The binder, an antibody Fv, covered a surface of helices and loops on a colicin immunity domain-containing protein from Actinomycetes, where acidic side chains lay beside exposed hydrophobic ones. All structures and changes in binding described here were predicted, not measured.

Target: MAGQLDSYVIVARALVESRMSAQEFETVFLSIFRGEGDMFSDAETRALHSLFLDVDSYCSNPDLRDTGDLDDDGLIESARKFLDAVHS

Starting design: VH: QVQLVQSGAEVKKPGSSVKVSCKASGYIRTSYSINWVRQAPGQGLEWMGWISFKHLYSYYNPKFKGRVTITADKSTSTAYMELSSLRSEDTAVYYCARSESGSFLEYWGQGTTVTVSS VL: DIVMTQSPDSLAVSLGERATINCRSSQSLIDIDGDNRLEWYQQKPGQPPKLLIYKASNRYSGVPDRFSGSGSGTDFTLTISSLQAEDVAVYYCFHSVNFEKTFGGGTKVEIK

Computed backbone of the complex, before any changes:
Amino acid sequence: MAGQLDSYVIVARALVESRMSAQEFETVFLSIFRGEGDMFSDAETRALHSLFLDVDSYCSNPDLRDTGDLDDDGLIESARKFLDAVHS
Amino acid sequence: QVQLVQSGAEVKKPGSSVKVSCKASGYIRTSYSINWVRQAPGQGLEWMGWISFKHLYSYYNPKFKGRVTITADKSTSTAYMELSSLRSEDTAVYYCARSESGSFLEYWGQGTTVTVSS
Amino acid sequence: DIVMTQSPDSLAVSLGERATINCRSSQSLIDIDGDNRLEWYQQKPGQPPKLLIYKASNRYSGVPDRFSGSGSGTDFTLTISSLQAEDVAVYYCFHSVNFEKTFGGGTKVEIK
Repeated sequence: MAGQLDSYVIVARALVESRMSAQEFETVFLSIFRGEGDMFSDAETRALHSLFLDVDSYCSNPDLRDTGDLDDDGLIESARKFLDAVHS
Repeated sequence: QVQLVQSGAEVKKPGSSVKVSCKASGYIRTSYSINWVRQAPGQGLEWMGWISFKHLYSYYNPKFKGRVTITADKSTSTAYMELSSLRSEDTAVYYCARSESGSFLEYWGQGTTVTVSS
Repeated sequence: DIVMTQSPDSLAVSLGERATINCRSSQSLIDIDGDNRLEWYQQKPGQPPKLLIYKASNRYSGVPDRFSGSGSGTDFTLTISSLQAEDVAVYYCFHSVNFEKTFGGGTKVEIK
């Protein structure tokens, strides 16, 4: 099956390589996200789960950001960890 | 301080549906999740699913096979759990519990007793 | 699916003695950040559950020092170093490493 994970890898790489902003990444990620982990390996499911939690805690506006919320750099680092987890 | 207040006890007939509410008050982040957990009499805890309040995405325990629907109203900080096609084995206390972005279940509601009997 | 197995099902311990509760998962609970996504909850009769331990070993705010969590990967332990009367409860482990979350079967702790 052409991997549903491939879509997440493409957009994560675009973010890490500065071809997409963190705000754009949040929007695009959520547009393809379905919460479906059953079609992936256990390692891929955990990586996607962790990335989702970070997208969920991302807040682009510093004035609205709570303790523990991610800024742009935090989301970029989360995407990098995701890419490392699914490629190693 | 965060408080979760649930709707009152329900008595239902088999085949019907129940909708339990869970209203959060106190300091409320936009980035949190409400989980639903039930406990049949004398039994352990059973996780049913959750909803992210920020983006309104829900994930369900497959055991309930489409019988559970979890929704939320951001304007009232209220989550809802609806269980359909009720059976006697659905008799339980239903809890809501809050987590910050999939973290630990820090705050719990008081529980809602649902009794399913003919 | 990750299966969570607790042992023992029940445990009787004398006041002031050590109580040890085990939880084993069918798969590792380590997330991509290297954290164990394992929690311990206490439930007293007629009450909702209460968080004790998160990330396997971190004591939640307000939880007495006699409660400690240990273990990593698939094998975890909750220890009550000196059992008090108010510790009579059912204890549950819980994982949150995936979208689907699961409680262990519970361990009832009683005073001998």

Numbering runs sequentially along each chain. Binder residues carry VH or VL, and unprefixed residues belong to the target. In the starting design, the first lead, VH faced D56, D66, D69 and the hydrophobic L30, F33 and F52, while VL faced R46, H49 and K81.

## Mutant 1

Once VL S28A + VL L29F was introduced, predicted binding stayed about the same. In CDR-L1, the backbone hydrogen bond from VL position 28 to R46 disappeared, while the phenylalanine settled against that arginine, perhaps in compensation. The starting design remained the current lead.

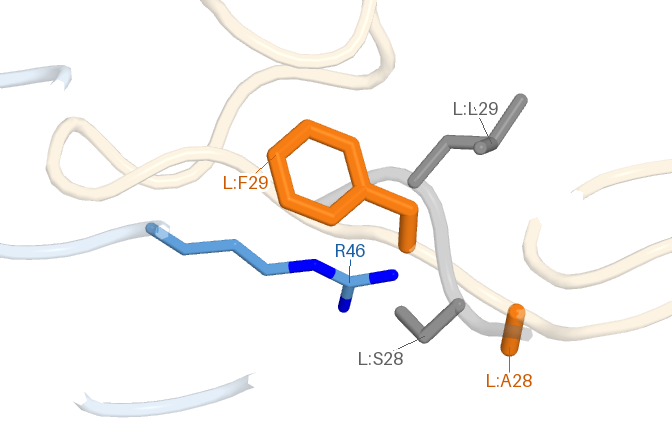
VL S28A + VL L29F beside R46, with old side chains in gray, new ones in orange and target residues in blue. The close-ups each come from a single predicted structure, whose polar contacts are dashed; a bond that most other predictions lack is treated as absent in the text.

## Mutant 2

VH R29K + VL I30A was expected to leave affinity roughly intact. The lysine in CDR-H1 still touched D66 and bonded to the T67 backbone, but lost arginine's salt bridges to D66 and D69. VL A30 kept its hydrogen bond to R46, which, being made by the backbone, needed no particular side chain.

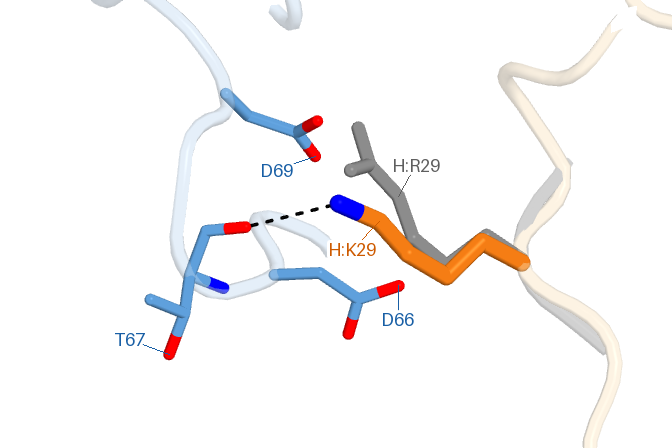
VH R29K near D66, T67 and D69.

## Mutant 3

For VH S101I + VL N98H, the predicted effect was about neutral. The isoleucine in CDR-H3 reached G68, and the histidine in CDR-L3 leaned on T45 and R46 while retaining a backbone bond to H49. The added contact brought no clear advantage.

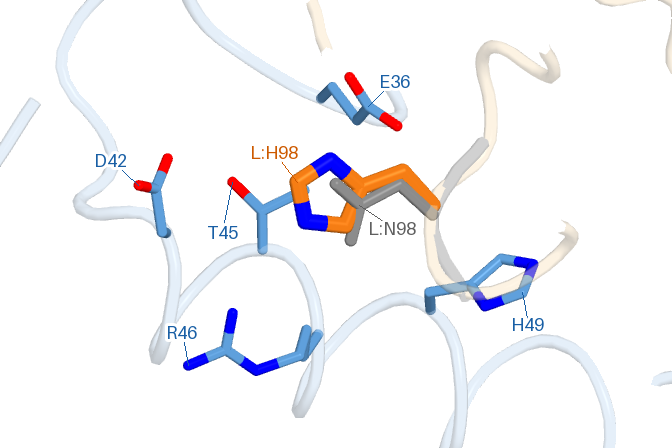
VL N98H near T45, R46 and H49.

## Mutant 4

With VH R29K + VL N98T in place, the modelled interaction was little changed. The lysine again gave up both salt bridges, and the threonine lost the backbone bond to H49. Neither feature seemed essential, and the current lead stood.

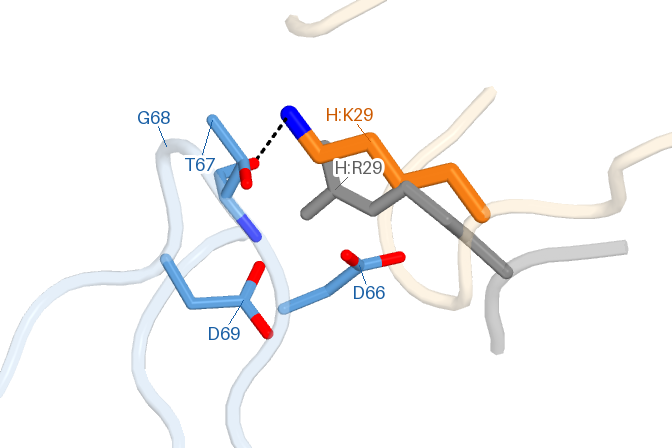
VH R29K beside the loop from D66 to D69.

## Mutant 5

VH Y27F + VH S52R was predicted to leave affinity much as it was. Removing the tyrosine hydroxyl cost a hydrogen bond to D66. In CDR-H2, arginine replaced serine's hydrogen bond to D56 with a salt bridge and also lay against F52, so loss and gain may have cancelled.

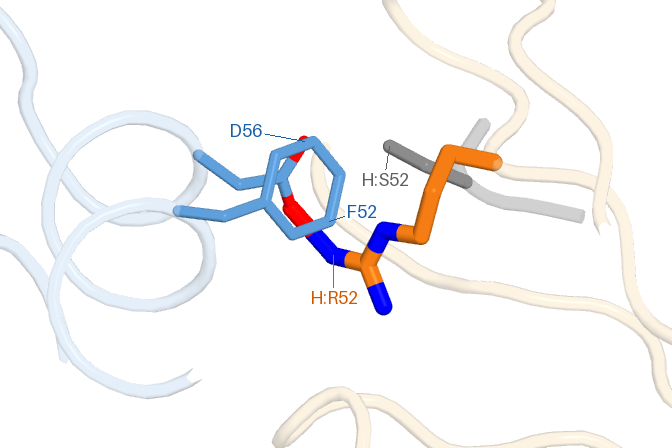
VH S52R with F52 and D56.

## Mutant 6

The computed effect of VH S31R + VL E100P was favorable. The serine had bonded to the D56 backbone, whereas the longer, positive arginine reached S57 and formed a salt bridge with D69. VL position 100 made no steady contact before or after. Charge pairing was the likelier explanation, although proline may have helped by stiffening CDR-L3. This mutant became the current lead.

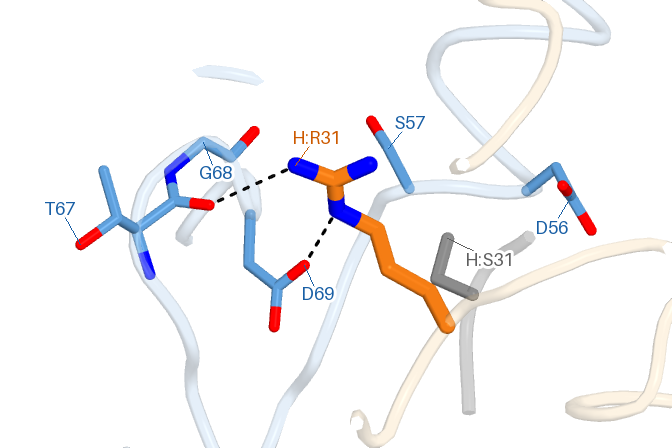
VH S31R near D56, S57 and D69.

## Mutant 7

Once VH R31N + VL V97W was introduced, predicted binding weakened sharply. The neutral asparagine only grazed the acidic loop, losing the D69 salt bridge. The tryptophan spread from R46 onto H49, S50 and L53, but two CDR-H2 hydrogen bonds to D56 vanished. Lost charge, added bulk or both could have been responsible.

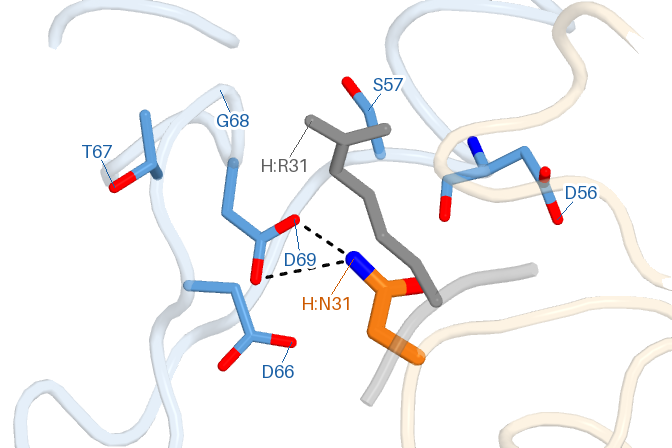
VH R31N near D56, S57, D66 and D69.

## Mutant 8

VH R31E + VL F99N was expected to lower affinity greatly. The glutamate made no steady contact, plausibly repelled by the nearby aspartates, and VH R29 lost its salt bridge to D66. The small, polar asparagine kept H49 but gave up phenylalanine's contact with F52.

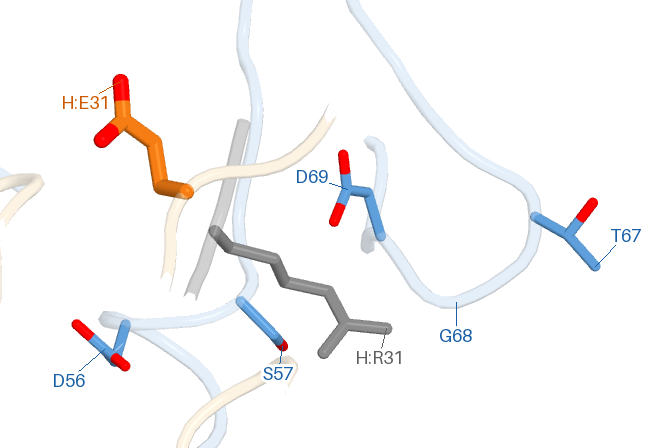
VH R31E near D56, S57 and D69.

## Mutant 9

For VH Y59R + VL D31E, the prediction was strongly unfavorable. The CDR-H2 tyrosine had covered F33, R34 and F52, whereas arginine retained only F33. A positive charge probably suited this hydrophobic patch bordering R34 poorly. VL position 31 merely brushed S50 with either acid.

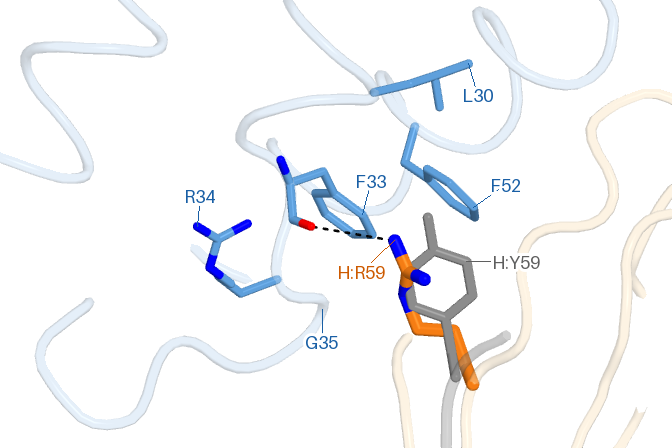
VH Y59R near F33, R34 and F52.

## Mutant 10

With VH Y59L + VL F99M, the modelled interaction weakened. Leucine held F33 and F52 but lost R34, and methionine held H49 but lost F52. Both were still hydrophobic, which suggested that the shape of an aromatic ring mattered at one or both positions.

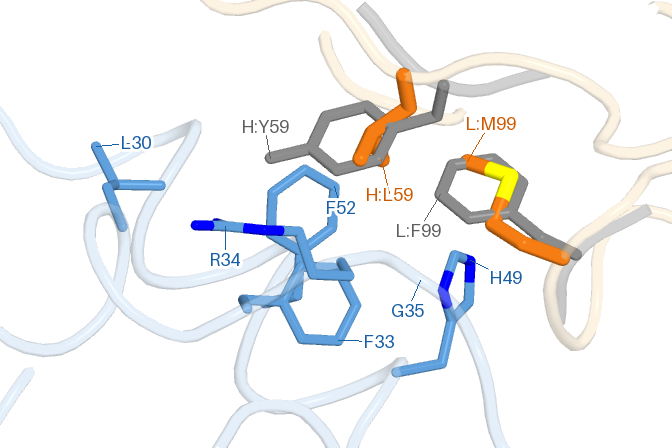
VH Y59L + VL F99M around F33, R34, H49 and F52.

## Mutant 11

VH Y57W + VH Y59I was predicted to lower affinity. The tryptophan extended from L30 across F33, R34 and F52, while the isoleucine scarcely reached F33. The larger ring apparently could not make up for its neighbor's lost contacts, and VH K54 also lost backbone bonds to V55 and D56.

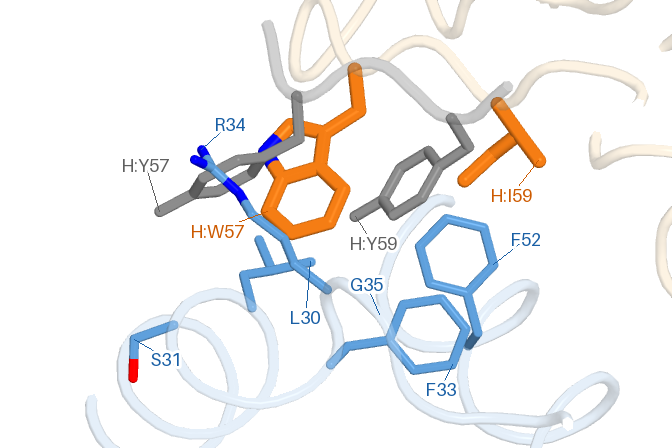
VH Y57W + VH Y59I around L30, F33, R34 and F52.

## Mutant 12

The computed effect of VH R29F + VH Y57V was unfavorable. Phenylalanine could not replace the salt bridge to D66, and the short valine no longer reached L30. Neither made steady contact with the target, although VH R31 took over the pairing with D66.

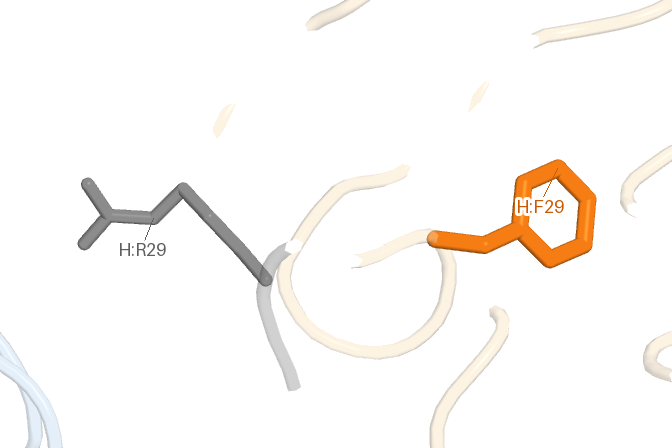
VH R29F, with the old binder laid onto the new pose and no target residue close enough to be drawn.

## Mutant 13

Once VH S103R + VL N98Q was introduced, predicted binding strengthened. The CDR-H3 serine had made no steady contact, but arginine laid its long side chain against L53 and formed a salt bridge with D54, matching both the hydrophobic and the acidic character of that spot. The glutamine kept H49 and released T45.

Elsewhere, VH R31 added a salt bridge to D66, and VH Y59 traded F33, R34 and F52 for a hydrogen bond to the G35 backbone. Both replacements were carried forward into the new current lead.

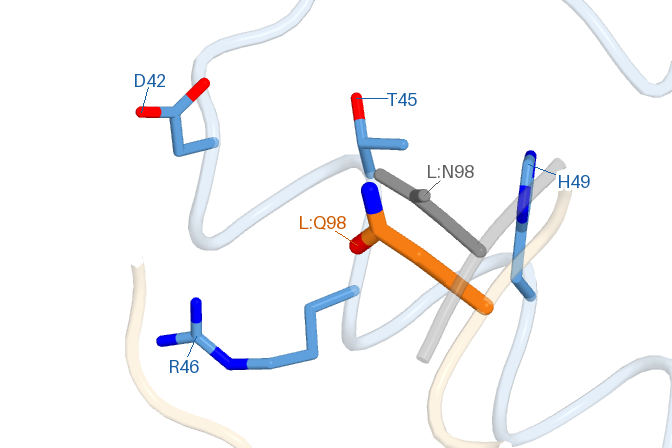
VL N98Q near T45, R46 and H49.

## Mutant 14

VH R31S + VH R103S was expected to lower affinity. Restoring the serines removed salt bridges to D54, D66 and D69, along with contacts to L53, C59 and L64, leaving one hydrogen bond to D69. Because both VL replacements remained, this comparison supported the arginines as a pair, without separating their contributions.

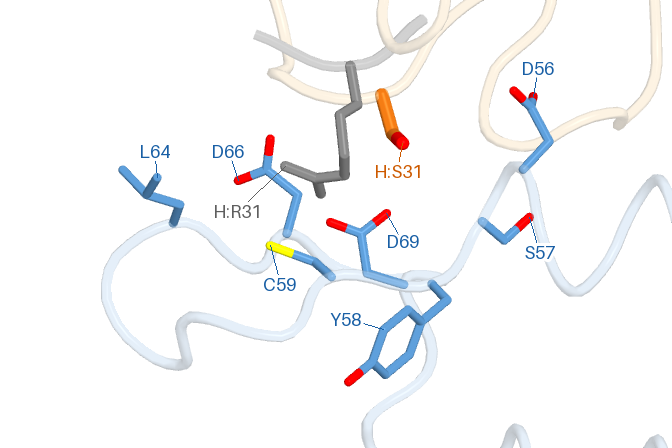
VH R31S near C59, L64, D66 and D69.

## Mutant 15

For VL S96L + VL F99Y, the predicted effect was strongly unfavorable. VL position 96 stayed marginal to the interface. The phenylalanine had nestled among H49, F52 and L53, but tyrosine kept only H49 and lost the backbone bond to it. The hydroxyl may have fitted poorly, or the leucine may have disturbed the loop.

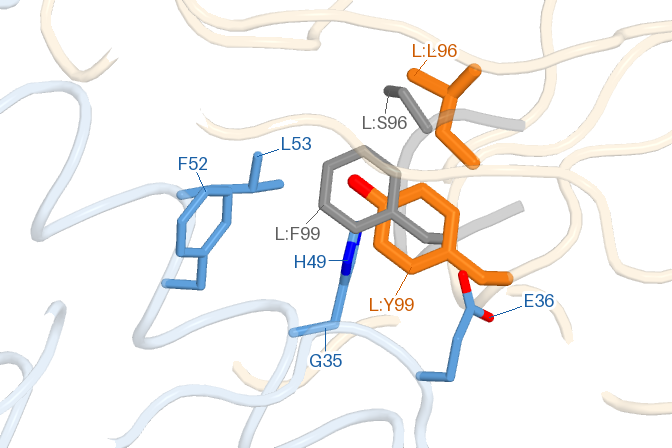
VL S96L + VL F99Y near H49, F52 and L53.

## Mutant 16

With VH Y57W + VL I32L, the modelled interaction weakened. The tryptophan touched L30 in place of tyrosine's partners, F33 and F52. The leucine preserved contacts with A47, S50, L51, K81 and F82 and added a backbone bond to S50. The tryptophan was thus the likelier cause, though it was never tested alone.

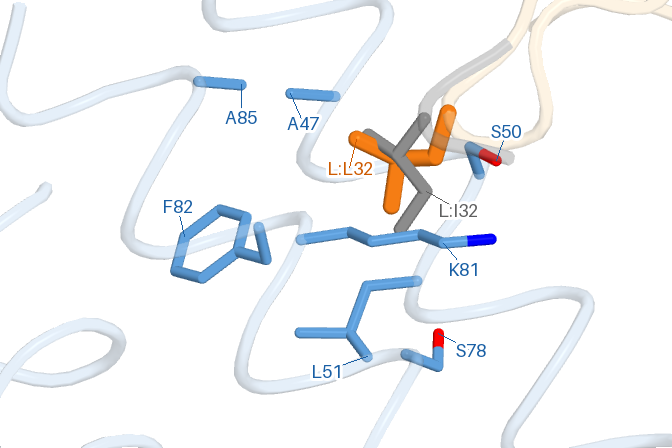
VL I32L among A47, S50, L51, K81 and F82.

## Mutant 17

VH R103Y + VL Q98N was predicted to lower affinity greatly. Tyrosine still rested on L53 but could not form the D54 salt bridge, while asparagine regained T45. Since VL position 98 had tolerated several side chains, the change at VH position 103 was the more probable cause.

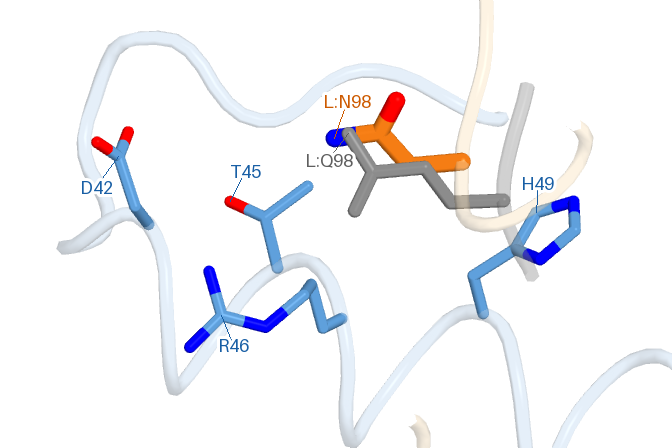
VL Q98N near T45, R46 and H49.

## Mutant 18

The computed effect of VH Y27D + VH S52A was strongly unfavorable. Alanine lost the hydrogen bond to D56, a residue that serine and arginine had both engaged. VH position 27 made no steady contact either way, though aspartate added negative charge to a loop facing an acidic surface. The binder's pose shifted, and contacts with V55 and G35 were lost too.

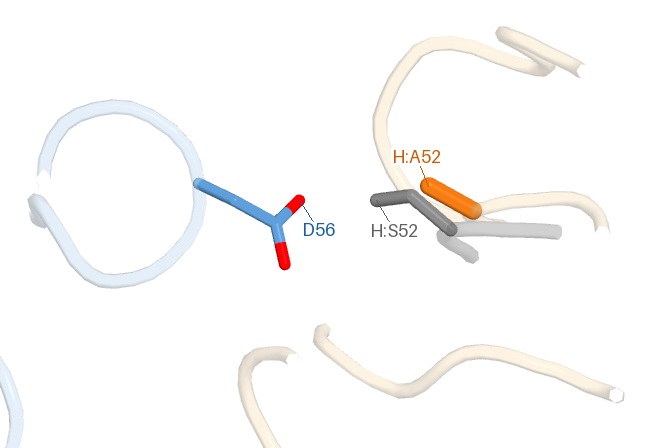
VH S52A beside D56.

## The final design and its target

Mutant 13 was the best design overall, carrying VH S31R + VH S103R + VL N98Q + VL E100P. It was predicted to bind better than the starting design, with moderate confidence in its modelled interface.

Final design: VH: QVQLVQSGAEVKKPGSSVKVSCKASGYIRTRYSINWVRQAPGQGLEWMGWISFKHLYSYYNPKFKGRVTITADKSTSTAYMELSSLRSEDTAVYYCARSESGRFLEYWGQGTTVTVSS VL: DIVMTQSPDSLAVSLGERATINCRSSQSLIDIDGDNRLEWYQQKPGQPPKLLIYKASNRYSGVPDRFSGSGSGTDFTLTISSLQAEDVAVYYCFHSVQFPKTFGGGTKVEIK

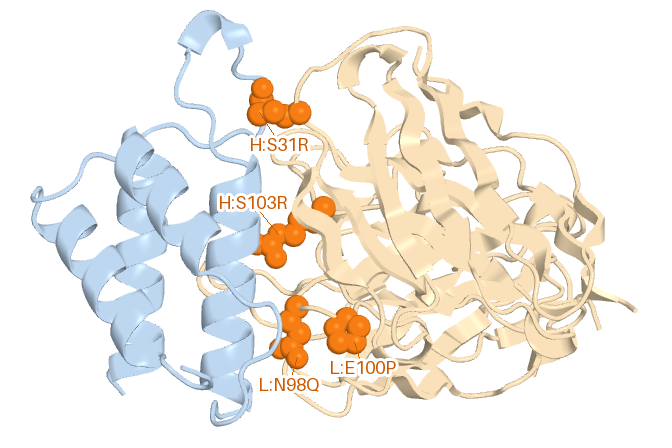
The final complex, with the target in pale blue, the binder in pale orange and side chains that differ from the start as orange spheres.

Because replacements came in pairs, preferences at single positions were inferences. Most clearly, the predictions favored long, positive side chains facing the target's aspartates: VH R31 at D66 and D69, and VH R103 at D54 and neighboring L53. They also favored a hydrogen bond donor for D56 at VH position 52, and arginine or lysine at VH position 29.

Across the hydrophobic surface, they favored keeping the existing rings: VH Y57 at F33 and F52, VH Y59 at G35, and VL F99 among H49, F52 and L53. VH W50 on F52, VH K54 pairing with E26 and VL D33 pairing with K81 contributed contacts but were never varied. VL position 98 was comparatively forgiving.

The predictions argued against acidic residues in CDR-H1, uncharged substitutes for the two added arginines, and shrinking or enlarging the rings at VH positions 57 and 59 and VL position 99. Extra bulk often added contacts without improving predicted binding, whereas both gains came with a new arginine reaching an aspartate.